The target was TsaE, a tRNA threonylcarbamoyladenosine biosynthesis protein from Leptospira.

Target sequence: MEPVFRNLKSEELDKPAEFLASIIRASLDRNLRPVFLFTGLMGAGKTTFTSRLVKKISPNANVNSPTYTLYNEYPIPQNEEKFYHFDLHRLKSSRDLEDLGFDEIWGKTGISIIEWWQVAREDLEILPLKIEAEFRFVSEEEREITFKSSDIFSIPDLGELWKESERLLL

Starting minibinder sequence: METLREILEKYSVEDVVDLHSYSYSYARGLPPPIFEPFEVDSDDRERAQLEYEEVSDYTEAEQRYQLRVFLEFLEVKRRQQQ

Predicted starting complex, target first:
């Protein structure tokens, strides 16, 4: 139930990206708005993987790191929804979130991919559908990605898709 | 077997925040930042250390990576003080 994609080099991200892309497509079809919580050292592949994932759904997107804003947006061409790629590393505390309006986005509209989400744990942990990805170093050139979600199994159709996608892509 | 988190307990809040900025640039292949003073508080240290606390069991490869980045950071910061 916690699939681990092992032996990943930067060119080998298609399978884990397709794993999440299938869940994103199914969530949007069901009018669900998951948030994706990415954990790992800087340099462990979070931003590179985000680029691959966004490209799987939005092939024409130019994915860049959020530089001076807290997030970037990318249109999803099949509907009026957006990807939101957050990097919260510049926030000082969760108190800084109160007036930023993210409560109107997270869990409400689009698909949010959040790096450094732990600074906003209290705001995020209450959301109904959270999917975590943990990025680990195996060596200087190889990474592992572990996906976790307790919430997804409370949604029977998505829980079954999660298990089927794990079987097909591992 | 002292972790980077344990080592950083001996450093100032400003050093830990500067290391965080350095680590960001290092991971992206960018030039080192210019380290300039700013007001810091306990939230700044806590936030700057989140990266090193996000994973409960760092692998040997992760620890070597963190230590390499830290040692290069110290050298860069030393040069900027000259």
């Amino acid at each position: 139930m916690e699939p681990v994609f092992r032996n990943l080099k930067s060119e080998e991200l298609d399978k884990p990206a397709e794993f999440l892309a299938s869940i994103i497509r199914a969530s949007l079809d069901r009018n669900l708005r998951p948030v994706f919580l990415f954990t790992g050292l800087m340099g462990a592949g979070k931003t590179t993987f985000t680029s691959r994932l966004v490209k799987k759904i939005s092939p024409n997107a130019n994915v860049n790191s959020p530089t001076y804003t807290l997030y970037n947006e990318y249109p999803i061409p099949q509907n009026e929804e957006k990807f939101y790629h957050f990097d919260l590393h510049r926030l000082k505390s969760s108190r800084d979130l109160e007036d930023l309006g993210f409560d109107e986005i997270w869990g409400k509209t689009g698909i949010s991919i959040i790096e450094w989400w732990q600074v906003a744990r209290e705001d995020l942990e209450i959301l109904p559908l959270k999917i975590e990805a943990e990025f680990r170093f195996v060596s200087e050139e190889e990474r592992e990605i572990t996906f976790k979600s307790s919430d997804i199994f409370s949604i029977p159709d998505l829980g079954e898709l999660w298990k089927e996608s794990e079987r097909l892509l591992l | 077997m002292e972790t980077l988190r344990e080592i950083l307990e001996k450093y100032s809040v400003e050093d830990v925040v500067d290391l965080h900025s350095y680590s960001y640039s290092y991971a992206r292949g960018l030039p080192p930042p210019i380290f300039e003073p700013f007001e810091v508080d306990s939230d700044d240290r806590e936030r700057a250390q989140l990266e090193y606390e996000e994973v409960s069991d760092y692998t040997e490869a992760e620890q070597r990576y963190q230590l390499r980045v830290f040692l290069e950071f110290l050298e860069v910061k030393r040069r900027q003080q000259q």

All structures and outcomes reported here were computed, and none rests on a measured affinity.

## Step 1: p.Asp57Thr

Predicted binding after p.Asp57Thr, at the end of binder helix 3, was much stronger. Both residues hydrogen-bonded to target Arg136 through their backbone, so the local contacts did not explain the gain. Elsewhere, binder His20 and Ser42 acquired hydrogen bonds to the target's His89 backbone and Arg95, respectively, although binder Glu51 lost contact with target Trp116. The variant became the running best.

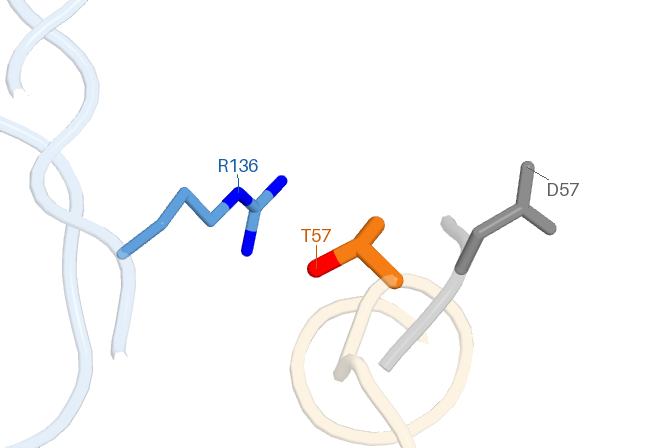
The p.Asp57Thr site beside target Arg136, with the old side chain gray, the new one orange and the target blue. These views use one predicted model apiece and draw its polar contacts as dashes; the description keeps to bonds found in a majority of the models.

## Step 2: p.Glu46Asp

Computed affinity following p.Glu46Asp, in helix 3, turned out essentially unchanged. Aspartate, like glutamate, lay against target Ser93 and formed a salt bridge with target Arg95, suggesting that either length of acid could reach. The mutation was not retained.

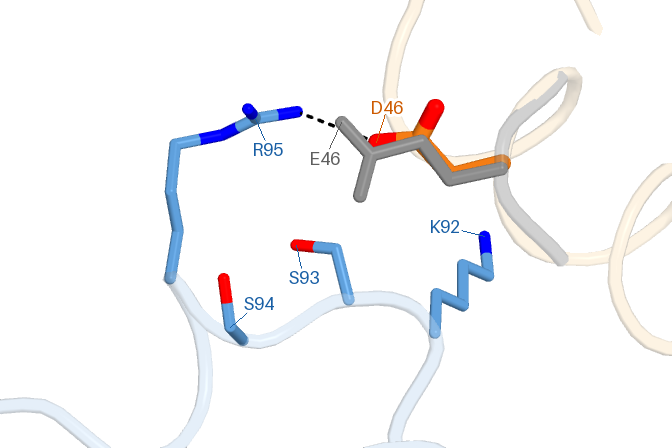
The p.Glu46Asp site with target Lys92, Ser93 and Arg95.

## Step 3: p.Glu62Asn

The p.Glu62Asn variant, altered in helix 4, was predicted to bind far less strongly than the running best. Glutamate had rested against target Leu41, Arg136 and Phe137, pairing with the arginine's charge and hydrogen-bonding to the phenylalanine's backbone. The variant could not be placed reliably and was discarded. The shorter, neutral asparagine probably could not sustain that network.

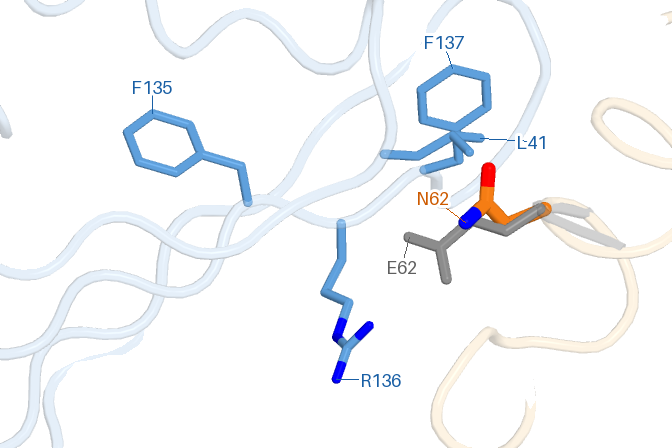
The p.Glu62Asn variant overlaid on the earlier pose, near target Leu41, Arg136 and Phe137.

## Step 4: p.Tyr24Trp, p.Arg47Tyr and p.Glu51Ile

Together, p.Tyr24Trp in helix 2 and p.Arg47Tyr and p.Glu51Ile in helix 3 were a gain for modelled binding. Trp24 kept tyrosine's contacts with target Met42, Asp87 and His89 and added a hydrogen bond to His89. Whereas Arg47 had touched only target Lys92, Tyr47 also reached target Leu91 and Trp116 and hydrogen-bonded to the His89 backbone. Ile51 brought a nonpolar surface against target Trp116, replacing a glutamate with no stable partner. Any of the three could have contributed, and all were carried forward.

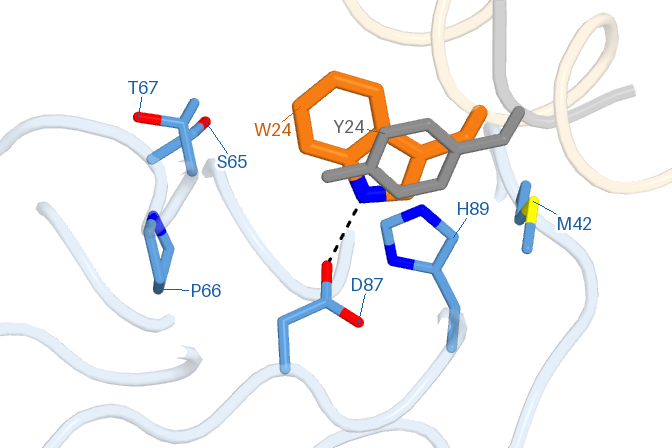
The p.Tyr24Trp site with target Met42, Thr67, Asp87 and His89.

## Step 5: p.Ala27Asp, p.Ser42Glu and p.Tyr65Phe

Expected affinity after p.Ala27Asp, p.Ser42Glu and p.Tyr65Phe, in helices 2, 3 and 4 respectively, stood far below that of the running best. Asp27 kept alanine's contact with target Met42 and added a hydrogen bond to the target Gly43 backbone. Glu42 lost serine's marginal contact with target Arg95, while Phe65 lay against target Leu41 and Phe137 as tyrosine had. Placing a charge beside methionine may have been costly, but this step could not separate the three mutations. None was kept.

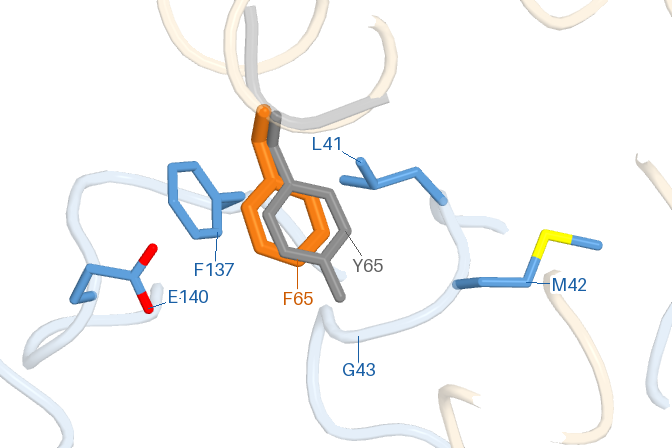
The p.Tyr65Phe site with target Leu41, Met42 and Phe137.

## Step 6: p.Tyr47Gln

For p.Tyr47Gln, in helix 3, the prediction was better binding. Glutamine preserved the hydrogen bond to the target His89 backbone and the contact with target Lys92, but gave up the ring's packing on Leu91 and Trp116. Binder His20 regained its own bond to that backbone, lost in step 4, and binder Asp43 engaged target Lys92 and Ser93. A slimmer side chain may have let these polar groups settle together. This variant became the running best.

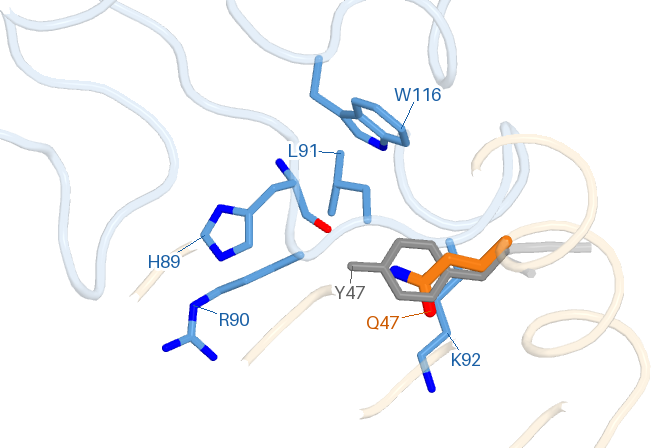
The p.Tyr47Gln site with target His89, Leu91, Lys92 and Trp116.

## Step 7: p.Arg28Gly

Modelled binding after p.Arg28Gly, in helix 2, was much weaker. Arginine had hydrogen-bonded to target Thr47 and Ser65 and formed salt bridges with target Asp87 and Glu115. Glycine offered this acidic patch no side chain and may also have loosened the helix. No dependable binding geometry emerged, and Arg28 was retained.

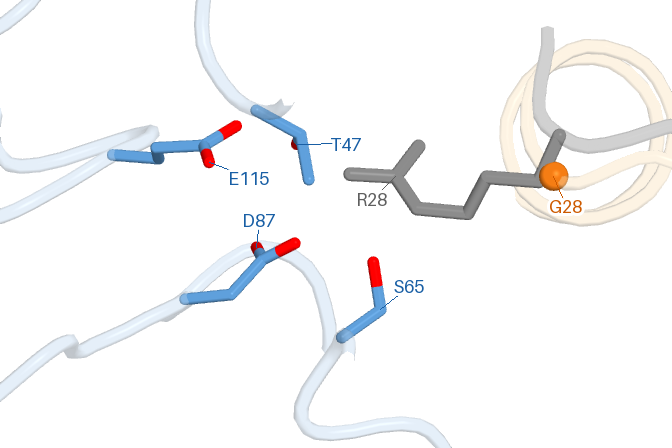
The p.Arg28Gly variant overlaid on the earlier pose, near target Thr47, Ser65, Asp87 and Glu115.

## Step 8: p.Tyr58Val

Predicted affinity following p.Tyr58Val, in the loop between helices 3 and 4, turned out far lower. Valine still touched target Leu41, as tyrosine had. Despite some new contacts elsewhere, however, binder His20 and Trp24 lost their packing on target Met42, and binder Glu46 lost its salt bridge to target Arg95. The larger ring may have helped seat the whole binder, and it was kept.

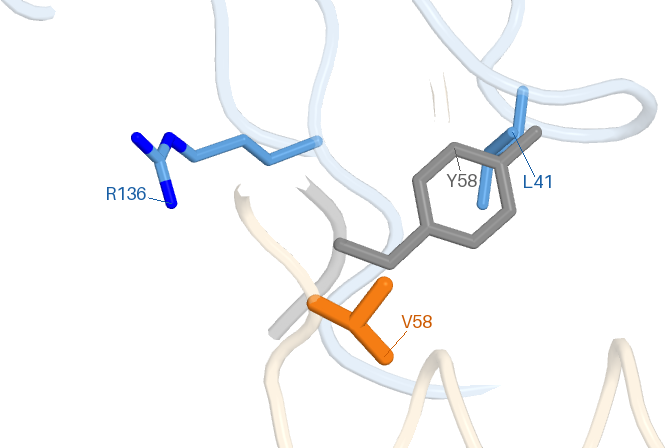
The p.Tyr58Val site with target Leu41 and Arg136.

## Step 9: p.Trp24Leu, p.Glu54Ile and p.Tyr65Phe

The variant carrying p.Trp24Leu, p.Glu54Ile and p.Tyr65Phe was computed to bind much less strongly than the running best. Leu24 still touched target His89 but lacked tryptophan's packing on target Met42 and Thr67 and its hydrogen bonds to Asp87 and His89. Ile54, in helix 3, preserved the contact with target Trp116, and Phe65 those with target Leu41 and Phe137. The losses pointed to position 24 without isolating it, and the set was dropped.

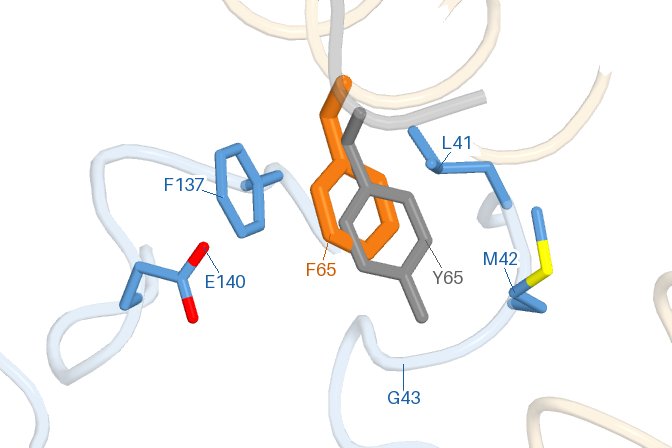
The p.Tyr65Phe site beside target Leu41, Phe137 and Glu140.

## Step 10: p.Arg68Met

The helix 4 mutation p.Arg68Met was a large loss for predicted binding. Arginine had formed a salt bridge with target Glu140, which methionine, long but uncharged, could not reproduce. The variant's position on the target was uncertain, suggesting that this charge pair helped anchor the helix. The running best was unchanged.

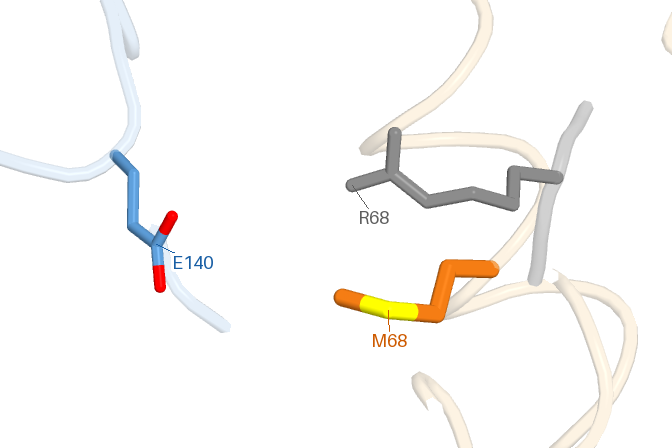
The p.Arg68Met site with target Glu140.

## Step 11: p.Ala27Asp

Modelled affinity after p.Ala27Asp alone stood far below that of the running best. Aspartate again touched target Met42 and hydrogen-bonded to the Gly43 backbone, while binder His20 lost contact with that methionine. The cost of stripping water from a carboxylate probably outweighed the new bond, which could also account for step 5. Alanine was retained.

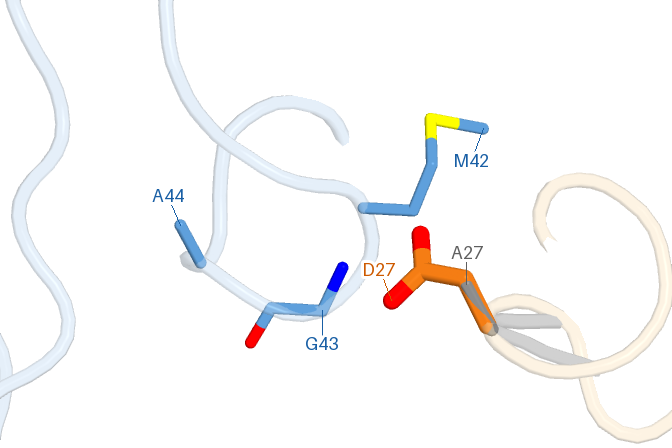
The p.Ala27Asp site with target Met42, Gly43 and Ala44.

## Step 12: p.Ala61Ile

For p.Ala61Ile, in helix 4, the prediction was much worse binding. Alanine had only grazed target Phe137 and Val138, and isoleucine found no lasting contact. The binder shifted, breaking hydrogen bonds from its Arg28, Gln47 and Thr57 to target Thr47, His89 and Arg136, respectively. There was apparently too little room for a branched side chain, and the mutation was rejected.

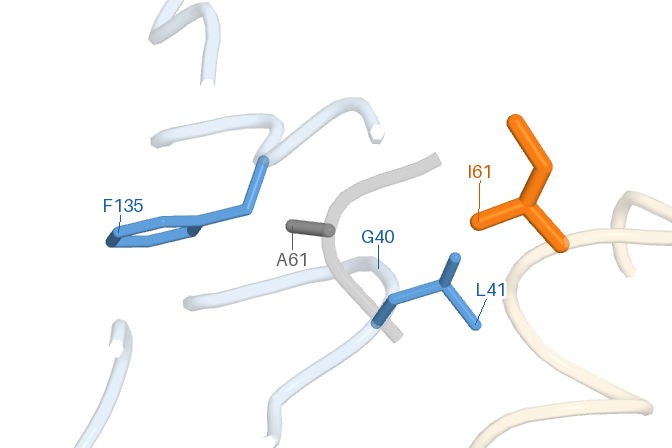
The p.Ala61Ile site, with the old binder overlaid on the new pose, near target Gly40, Leu41 and Phe135.

## Step 13: p.Val13Ile, p.Gln47Tyr and p.Ala48Leu

Expected binding after p.Val13Ile, p.Gln47Tyr and p.Ala48Leu was much weaker. No reliable complex was obtained, and the set was discarded. Neither Val13 in helix 2 nor Ala48 in helix 3 had steadily touched the target. Tyr47 had made Gln47's contacts with target His89 and Lys92 in step 4, so its return alone seemed an insufficient cause. Added bulk at position 13 or 48 may have disturbed the binder's own packing.

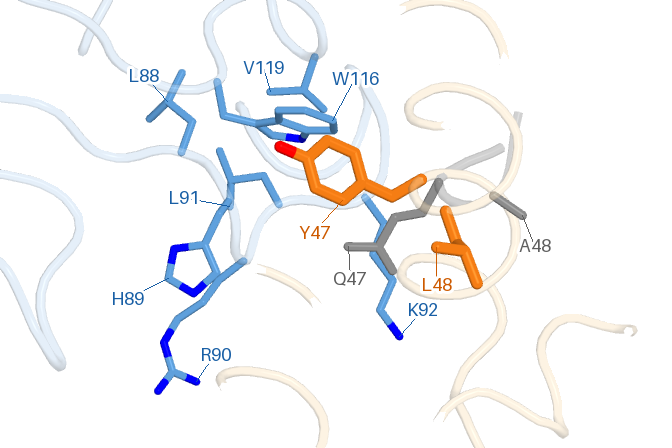
The p.Gln47Tyr and p.Ala48Leu sites overlaid on the earlier pose, near target His89, Leu91, Lys92 and Trp116.

## Step 14: p.Arg28His, p.Leu50Phe and p.Tyr58Phe

Computed affinity following p.Arg28His, p.Leu50Phe and p.Tyr58Phe turned out far lower. Leu50, in helix 3, had touched target Val119, and Tyr58 target Leu41, but the variant's placement was too uncertain to assign new contacts. Histidine, shorter and mostly neutral, probably could not replace arginine's salt bridges to target Asp87 and Glu115, although either phenylalanine might also have contributed. None was carried forward.

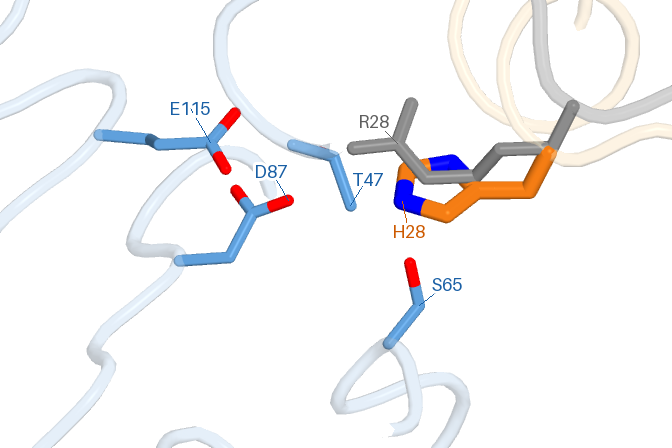
The p.Arg28His site overlaid on the earlier pose, near target Thr47, Ser65, Asp87 and Glu115.

## Step 15: p.Glu62His

The p.Glu62His variant was predicted to bind far less strongly than the running best. Histidine stayed against target Leu41 and Phe137 but lost the salt bridge to target Arg136 and the bond to the Phe137 backbone. Together with step 3, this suggested that the position depended on its carboxylate. Glutamate was kept.

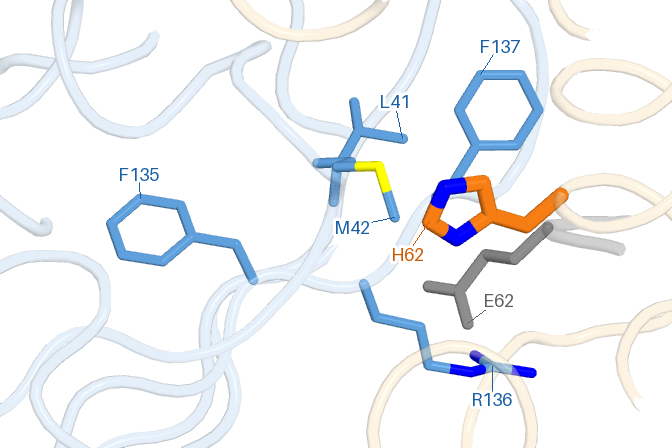
The p.Glu62His site with target Leu41, Arg136 and Phe137.

## The resulting design and the target's preferences

The best design overall came from step 6 and carried p.Tyr24Trp, p.Arg47Gln, p.Glu51Ile and p.Asp57Thr. Its interface was modelled with confidence, and its predicted binding far exceeded that of the start.

Final sequence: METLREILEKYSVEDVVDLHSYSWSYARGLPPPIFEPFEVDSDDREQAQLIYEEVSTYTEAEQRYQLRVFLEFLEVKRRQQQ

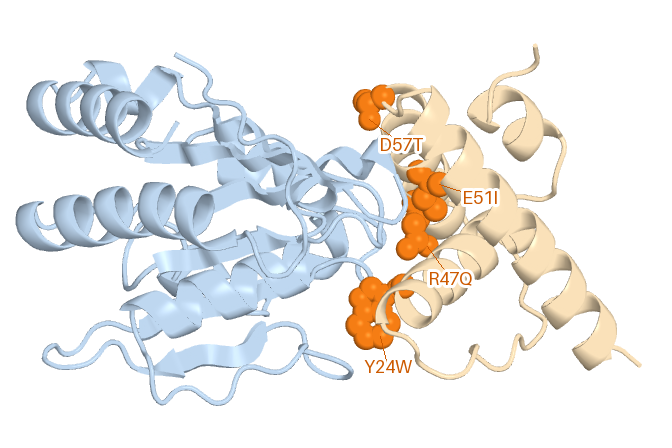
The final complex, with the target pale blue, the binder pale orange and side chains that differ from the start as orange spheres.

The predictions favored charged anchors on the binder: Arg28 against target Asp87 and Glu115, Glu62 against target Arg136, and Arg68 against target Glu140. Either acid served at position 46. They also favored Tyr58 over valine beside target Leu41, Gln47 over tyrosine at the target His89 backbone, and Thr57 over aspartate. Trp24 on target Met42 and His89, and the nonpolar Ile51 on target Trp116, were supported only in combination with other mutations.

Binder positions 27 and 61 fared best as alanine. The predictions argued against neutralizing the anchors, placing an acid at 27 or adding bulk at 61, where even a residue with little contact appeared to govern how the whole binder sat.